The target is a DUF1353 domain-containing protein from a bacterium of the family Sphingomonadaceae. Its site spans several strands, their adjoining loops and short helical stretches near the C-terminus.

Target sequence: MTALLIERGKIRILRPKQRRSDRRLPIRAVIDLIVIEYEHQGVRKRVTIAPGFWFDGISANWYLRFWLYLLGGRSKLEICTALHDLLCQSHIVSKAEADHAFNEIMLALKVWSPIRKVMFDAVSGSATRNNWPQPNLKASNLTAEGWPLFFDQCPIEAITAAG

The starting design is a 78-residue helical minibinder: MSEKEREVRRAERKLRRAIRRAKKSGAPLSADEKEFLSAVEKLLRGEKVPIEKLLPLKLSPEMKKVREALIEYMVAAA

Modelled complex:
């Protein structure tokens, strides 16, 4: 196992009523800090997923998602997909590295092997998701100008074995 | 009142409750926590607040409950 869950954090499935008109899957948000380490090609990296990070979760039809979450473990898969979605959106690491990290964190969290393989195969066959929508913060008192600064709170850092 | 407005008001009530509980706890607040709480209270008074002041990484357990309620409010308002 090359990946390690340093801070488990907390992910909440948020279901605002406007979701019925939303063309996307239910929104998930990190509400407490998640920290994951993984290793790729001899380089160990620490990824922080800050509270406020939004993601879509498993990209599949409703019926398949239900069974994947049930058999693979919902909380485990939500952490794993949060990592993968962040890495894919960052453009700091390659898609191959993001897919590798996804597989390694699923192994570390002991996601049931058939489910892990299905999940890994699905992401390996898809394009990088580059245009994850930010929350629309047009509510009168929230300003979205600082949203790019939020991603500075989700660093992907190479770390040394000594430190 | 629209369904979205109802959800926003519900989330706002949860956020105000979390703030009251955090203040009642009596725990000392770091400078970052004081700034965070001030920013949230400004937001609730209708003042414009930049989002980066609303999502600090390091918080005490009671302030984390405030942050959770704030994230729910942000999602409802989105």
């Amino acid at each position: 196992m090359t990946a390690l869950l340093i801070e488990r954090g907390k992910i909440r499935i948020l279901r605002p009523k406007q979701r019925r008109s939303d063309r996307r899957l239910p929104i998930r948000a990190v509400i407490d800090l998640i920290v994951i380490e993984y290793e790729h090609q001899g380089v160990r990296k620490r990824v922080t997923i800050a509270p406020g990070f939004w993601f879509d979760g498993i990209s599949a039809n409703w019926y398949l998602r239900f069974w994947l979450y049930l058999l693979g473990g919902r909380s485990k898969l939500e952490i794993c997909t949060a990592l993968h979605d962040l890495l894919c959106q960052s453009h700091i690491v390659s898609k191959a590295e993001a897919d590798h990290a996804f597989n390694e964190i699923m192994l570390a969290l002991k996601v049931w092997s058939p489910i892990r393989k299905v999940m890994f195969d699905a992401v390996s066959g898809s394009a990088t998701r580059n245009n994850w929508p930010q929350p629309n913060l047009k509510a009168s008192n929230l300003t979205a100008e600082g949203w790019p600064l939020f991603f500075d709170q989700c660093p992907i850092e190479a770390i040394t074995a000594a430190g | 009142m629209s369904e979205k407005e109802r959800e926003v008001r519900r989330a706002e009530r949860k956020l105000r409750r979390a703030i009251r509980r955090a203040k009642k706890s009596g725990a000392p607040l770091s400078a970052d926590e004081k700034e965070f709480l001030s920013a949230v209270e400004k937001l609730l008074r209708g003042e414009k607040v930049p989002i980066e002041k609303l999502l600090p990484l390091k918080l005490s357990p009671e302030m984390k409950k405030v942050r959770e309620a704030l994230i729910e409010y942000m999602v409802a308002a989105a």

All structures and binding effects here are computed rather than measured, and they may be mistaken. Each step is compared with the working design, the best so far.

## Step 1: K64Q

The predicted outcome of K64Q is weaker engagement of the target. Lys64, in the binder's third helix, lies against target Asp32 and forms a salt bridge with it. Glutamine is polar but uncharged, which may explain why the variant has no reliable docking position. Lys64 stays.

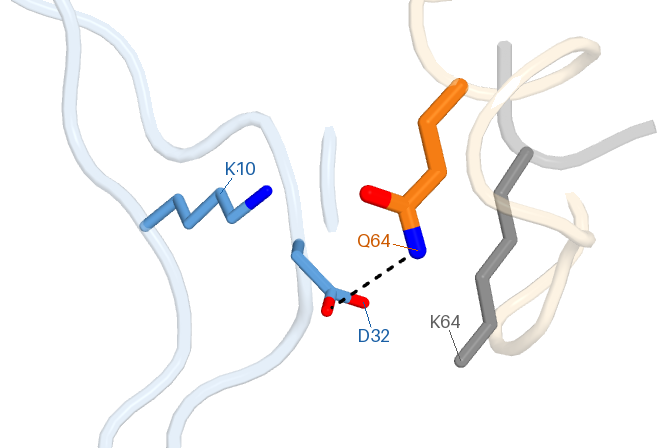
K64Q near target Lys10 and Asp32, with the old side chain gray, the new one orange and target residues blue. Each close-up shows one of several predicted models, with close polar atoms joined by dashes; the text follows the consensus of the predictions, so the two can differ.

## Step 2: E68K

As modelled, the binder with E68K should bind less avidly than the working design. Glu68, a turn further along the helix, pairs with target Arg12 and rests on Ile31. The variant cannot be placed with confidence, plausibly because an attraction to Arg12 becomes a repulsion. The change is dropped.

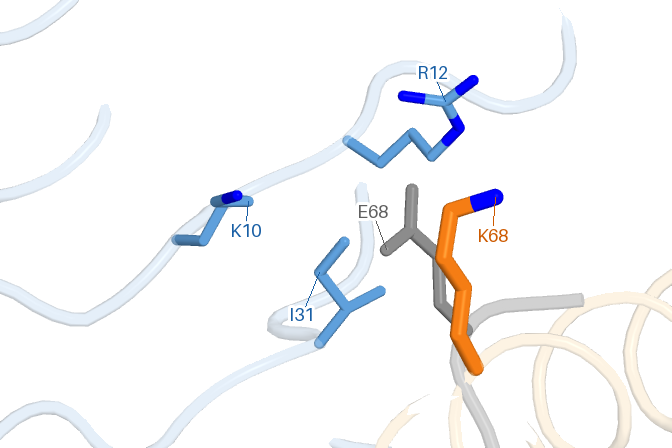
E68K beside target Lys10, Arg12 and Ile31.

## Step 3: R67K

R67K probably brings a large loss in affinity, according to the model. Binder Arg67, also in the third helix, forms a salt bridge with target Asp32 and leans on Pro51. Lysine keeps the charge, yet its complex is uncertain. This suggests a need for arginine's broad, flat guanidinium group, which can donate hydrogen bonds in several directions. Arg67 stays.

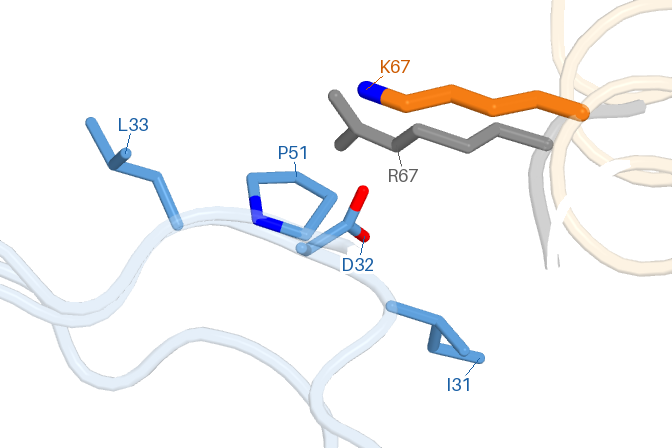
R67K with target Ile31, Asp32, Leu33 and Pro51.

## Step 4: R67K/E68N

Compared with the working design, the binder carrying R67K/E68N shows a large predicted loss of affinity. It gives up both the arginine that meets target Asp32 and the negative charge that meets Arg12, and no dependable binding arrangement emerges. R67K alone is already very costly, so the effect of Asn68 cannot be read separately. Neither change is kept.

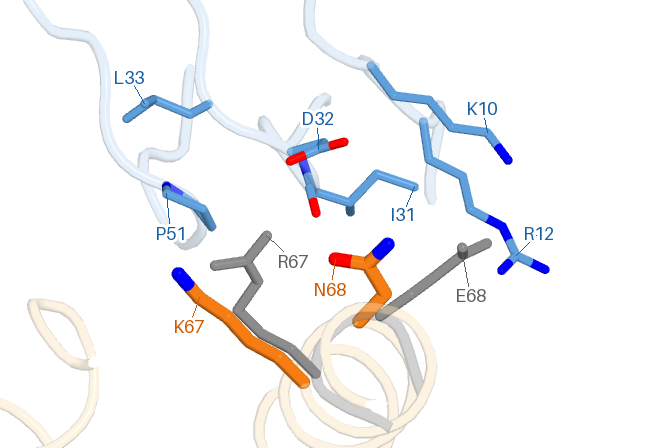
R67K/E68N laid onto the earlier design's pose, near target Arg12, Ile31, Asp32 and Pro51.

## Step 5: E7K

The computed outcome of E7K is a loss in binding. Glu7, in the binder's first helix, only grazes target Arg15, Pro16 and Lys17, yet the variant's placement becomes doubtful. Such light contacts explain little, though a lysine may be unwelcome near that positive patch. Glu7 stays.

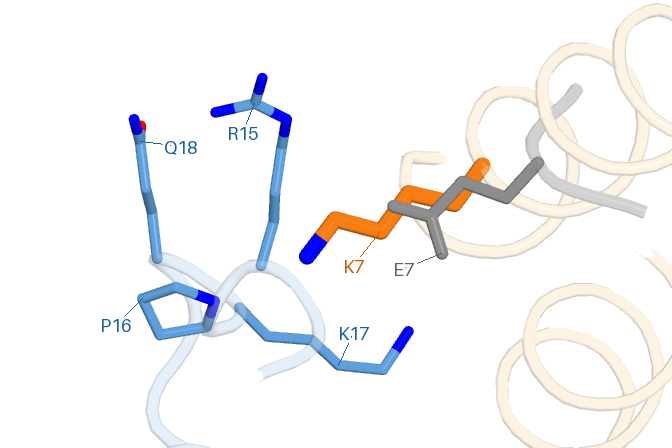
E7K near target Arg15, Pro16, Lys17 and Gln18.

## Step 6: L70V/V75F

The binder with L70V/V75F is expected to bind more avidly than the working design. Both positions are in the third helix, and 70 makes no lasting target contact as either leucine or valine. Val75 touches target Leu14 and Trp54, while Phe75 keeps these and also reaches Pro16 and Ile27.

Fuller coverage of this hydrophobic patch is a plausible reason for the gain, but the two changes are not tested apart. Both enter the working design.

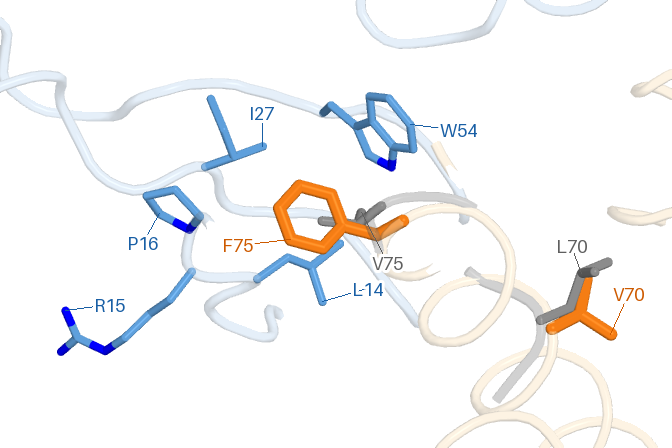
L70V/V75F with target Leu14, Arg15, Pro16, Ile27 and Trp54.

## Step 7: L55K

For L55K, the prediction is a steep fall in affinity. Leu55, in the binder loop before the third helix, sits against target Phe150, and so does the lysine. The contacts therefore do not explain the loss, although partly burying a charge on a hydrophobic surface could be costly. Leu55 stays.

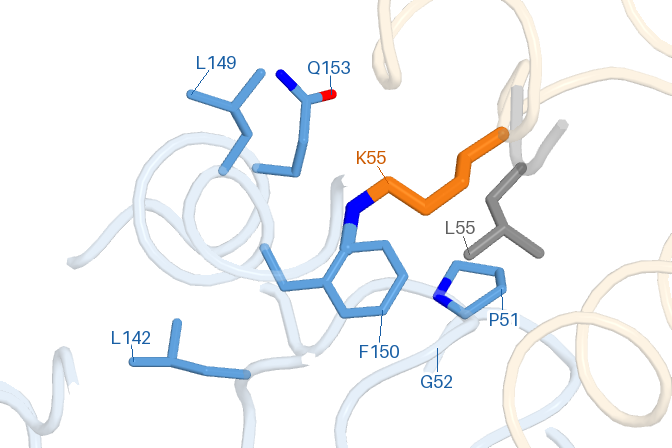
L55K among target Pro51, Leu142, Leu149, Phe150 and Gln153.

## Step 8: R67N

Relative to the working design, the binder carrying R67N shows far lower modelled affinity. Short, neutral Asn67 loses the salt bridge to target Asp32 and only brushes Pro51. Together with the lysine result, this suggests that the position needs arginine's reach and shape as well as its charge. The change is dropped.

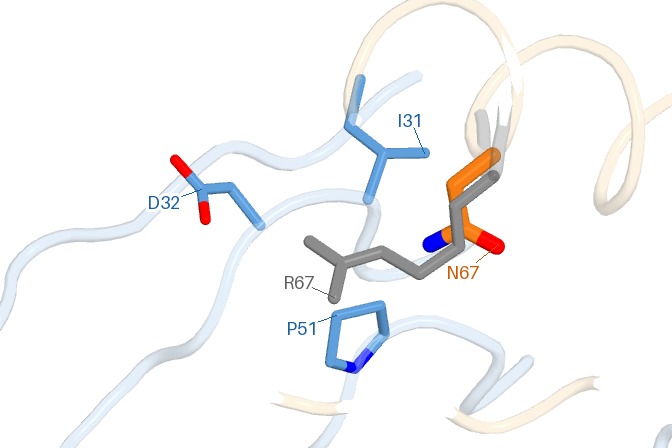
R67N next to target Ile31, Asp32 and Pro51.

## Step 9: E68K/E72K

E68K/E72K results in weaker predicted engagement. Both glutamates, a turn apart on the binder's third helix, form salt bridges with target Arg12. Lys68 still rests on Ile31 but puts a positive charge close to Arg12, and Lys72 just skims Leu14. Charge mismatch is the likely cause, as in step 2, though the share due to E72K is unknown. Both glutamates stay.

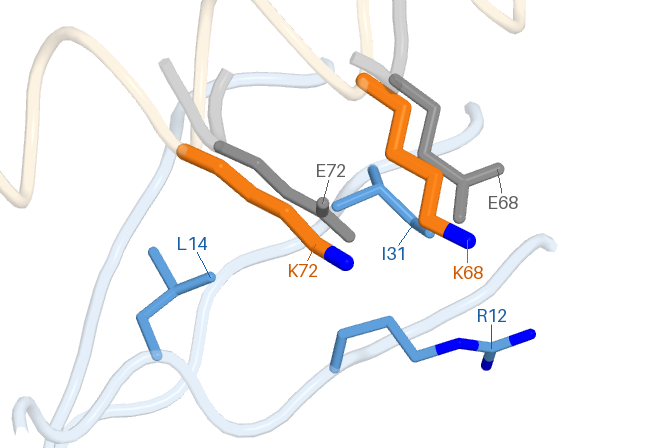
E68K/E72K facing target Arg12, Leu14 and Ile31.

## Step 10: I71V

The binder with I71V is expected to hold the target less tightly. Val71, in the third helix, meets the same target residues as Ile71 (Ile31, Pro51 and Gly52), but the binder shifts. Its Lys64 loses the salt bridge to target Asp32, and its Glu68 trades Arg12 for Lys10 while nearing the like-charged Asp32. Binder Leu55 gains contact with Pro51.

Isoleucine's extra carbon may seat the helix so that its charges line up with their partners. Ile71 stays.

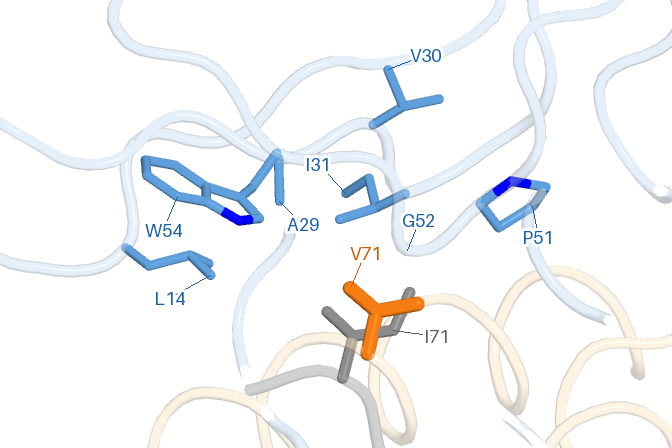
I71V with target Ala29, Val30, Ile31, Pro51, Gly52 and Trp54.

## Step 11: F36H

F36H probably raises affinity, going by the prediction. Position 36 is in the binder's second helix, and neither phenylalanine nor histidine touches the target consistently. The binder settles into a different position, so the effect may be indirect, but the contacts offer no explanation. His36 joins the working design.

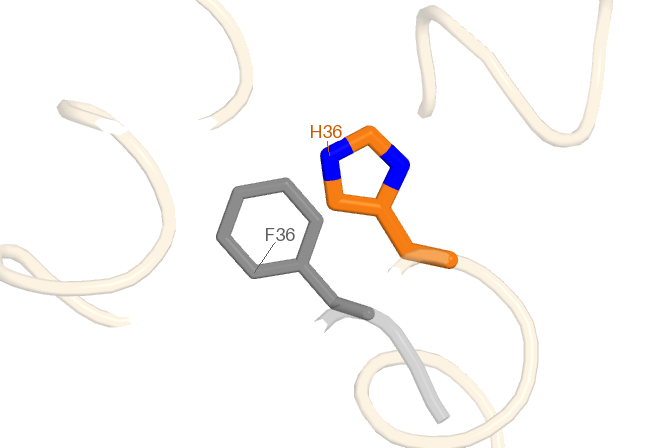
F36H, with no target residue close enough to be drawn.

## Step 12: E52Q/A77E

Against the working design, the binder carrying E52Q/A77E shows about the same predicted affinity. In the binder's loop, Glu52 lightly touches target Pro148 and Gln153, whereas Gln52 lies against Leu149 and Gln153. At the end of the third helix, Glu77 loses the faint contact that Ala77 has with target Leu142. Binder Lys48 also stops resting on target Glu145. These differences may be minor or may cancel, and neither change is kept.

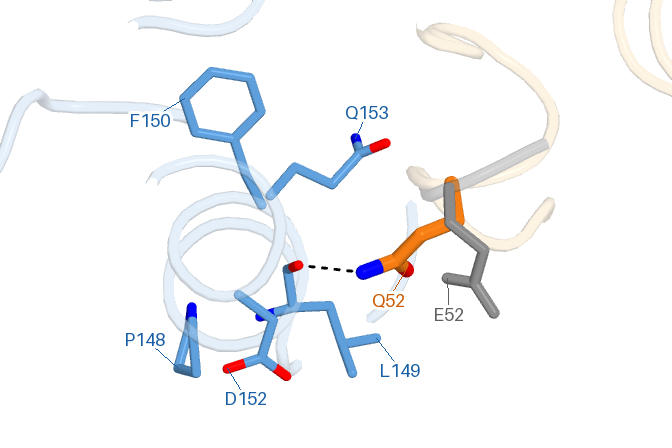
E52Q near target Pro148, Leu149, Phe150, Asp152 and Gln153.

## Step 13: K48E

The computed outcome of K48E is essentially unchanged binding. Lys48, in the binder's loop, forms a salt bridge with target Glu145. Glu48 has no persistent partner, while binder Ala78 picks up target Trp54. The bridge may be worth little, as is common for ion pairs exposed to water. Lys48 stays.

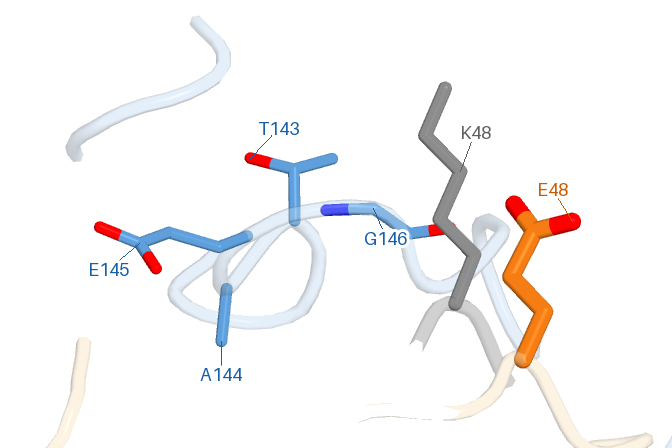
K48E beside target Thr143, Ala144, Glu145 and Gly146.

## Step 14: K48Q

The binder with K48Q is predicted to bind about as avidly as the working design. Gln48 exchanges the bridge to target Glu145 for contact with Asn141 and Thr143. The binder moves, and its Ala78 again meets target Trp54. Positive, negative and neutral side chains fare alike here, which points to a tolerant position. The change is not adopted.

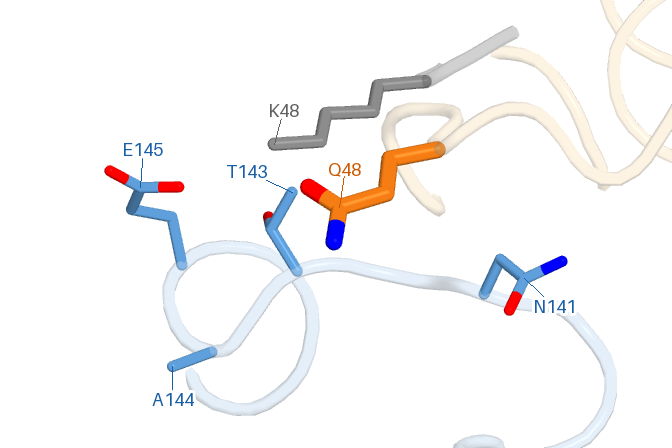
K48Q with target Asn141, Thr143, Ala144 and Glu145.

## Step 15: F75K

The forecast for F75K is a large drop in affinity. In the working design, Phe75 covers target Leu14, Arg15, Ile27 and Trp54. With lysine, the model finds no convincing way to dock the binder. A flexible, charged side chain probably suits this mostly hydrophobic patch much less well than valine or phenylalanine does, especially beside Arg15. Phe75 stays.

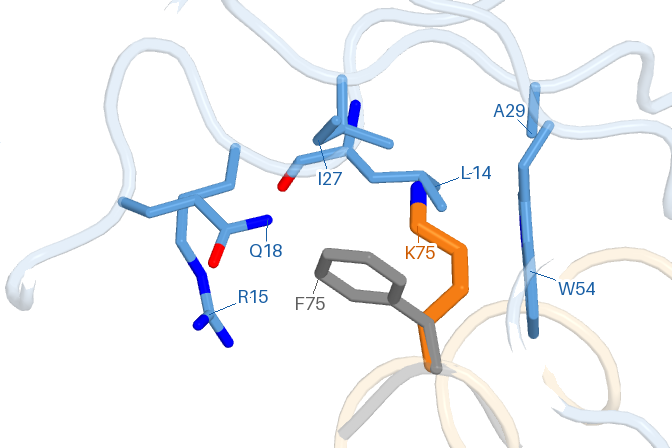
F75K laid onto the earlier design's pose, near target Leu14, Arg15, Ile27 and Trp54.

## Step 16: L57Y

In comparison with the working design, the binder carrying L57Y shows a predicted gain in affinity. Leu57, in the binder's loop, rests on target Ala50. Tyr57 instead lies against target Leu33 and Thr48 and donates a hydrogen bond to the backbone of Gln153. A longer aromatic side chain with a polar tip seems to suit this spot.

The binder shifts and its Lys48 parts from target Glu145, consistent with that bridge being dispensable. Tyr57 is carried forward.

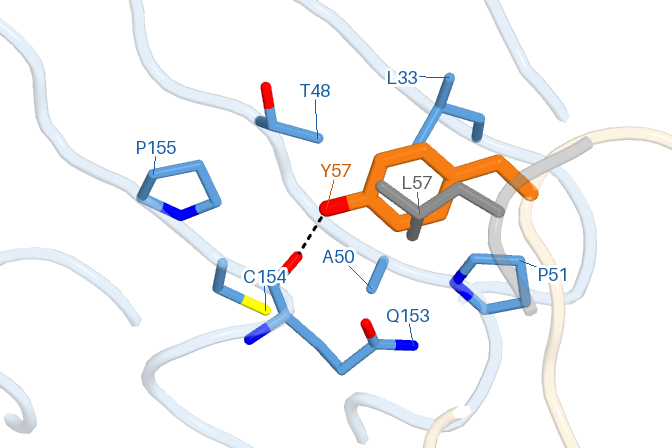
L57Y among target Leu33, Thr48, Ala50, Pro51 and Gln153.

## Step 17: K24R/E33D

K24R/E33D makes no real difference to predicted engagement. These positions, in the binder's first and second helices, keep their charges and have no regular target contact before or after. Binder Leu55 gains contact with target Phe150, without evident benefit. Neither change is kept.

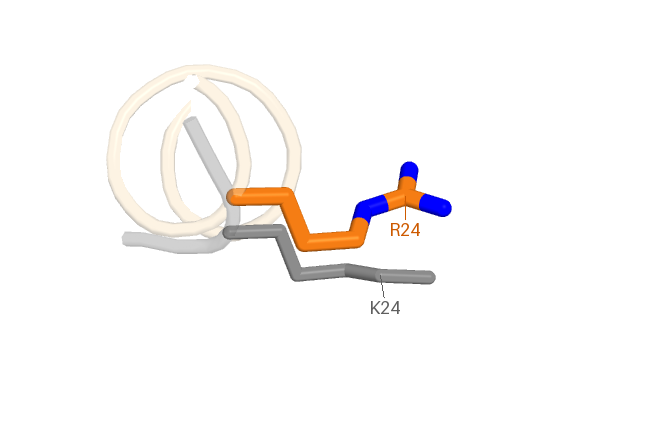
K24R, with no target residue near enough to be shown.

## The final design

The best design overall comes from step 16 and carries F36H/L57Y/L70V/V75F. It is predicted to bind far better than the starting design, with a confidently modelled interface.

Final sequence: MSEKEREVRRAERKLRRAIRRAKKSGAPLSADEKEHLSAVEKLLRGEKVPIEKLLPYKLSPEMKKVREAVIEYMFAAA

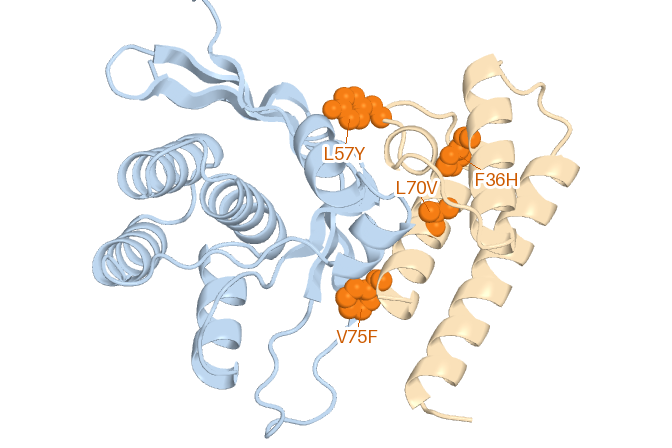
The final complex, with the target pale blue, the binder pale orange and side chains that differ from the start as orange spheres.

## What the target wants

The predictions favor a binder whose third helix matches the target's strands in charge and shape. Lys64 and Arg67 meet target Asp32, with Arg67 also hydrogen bonding to the backbone of Ile31, and Glu68 pairs with target Arg12. Binder Ile71 fits against Ile31, Pro51 and Gly52. Position 75 suits a hydrophobic side chain over Leu14, Ile27 and Trp54, with phenylalanine favored in combination with Val70.

In the binder's loop, the predictions favor Tyr57 for its packing and its hydrogen bond to target Gln153, and leucine over lysine at 55. The backbone of Leu55 also bonds to Gln153, while binder Ile51 rests on target Phe150. Position 48 is tolerant, and His36 is favored for reasons the contacts do not reveal.

The models argue most strongly against replacing Arg67, even with lysine, and against lysine at 55 or 75. They also disfavor neutralizing Lys64, shortening Ile71, and placing positive charge opposite target Arg12 or at binder position 7.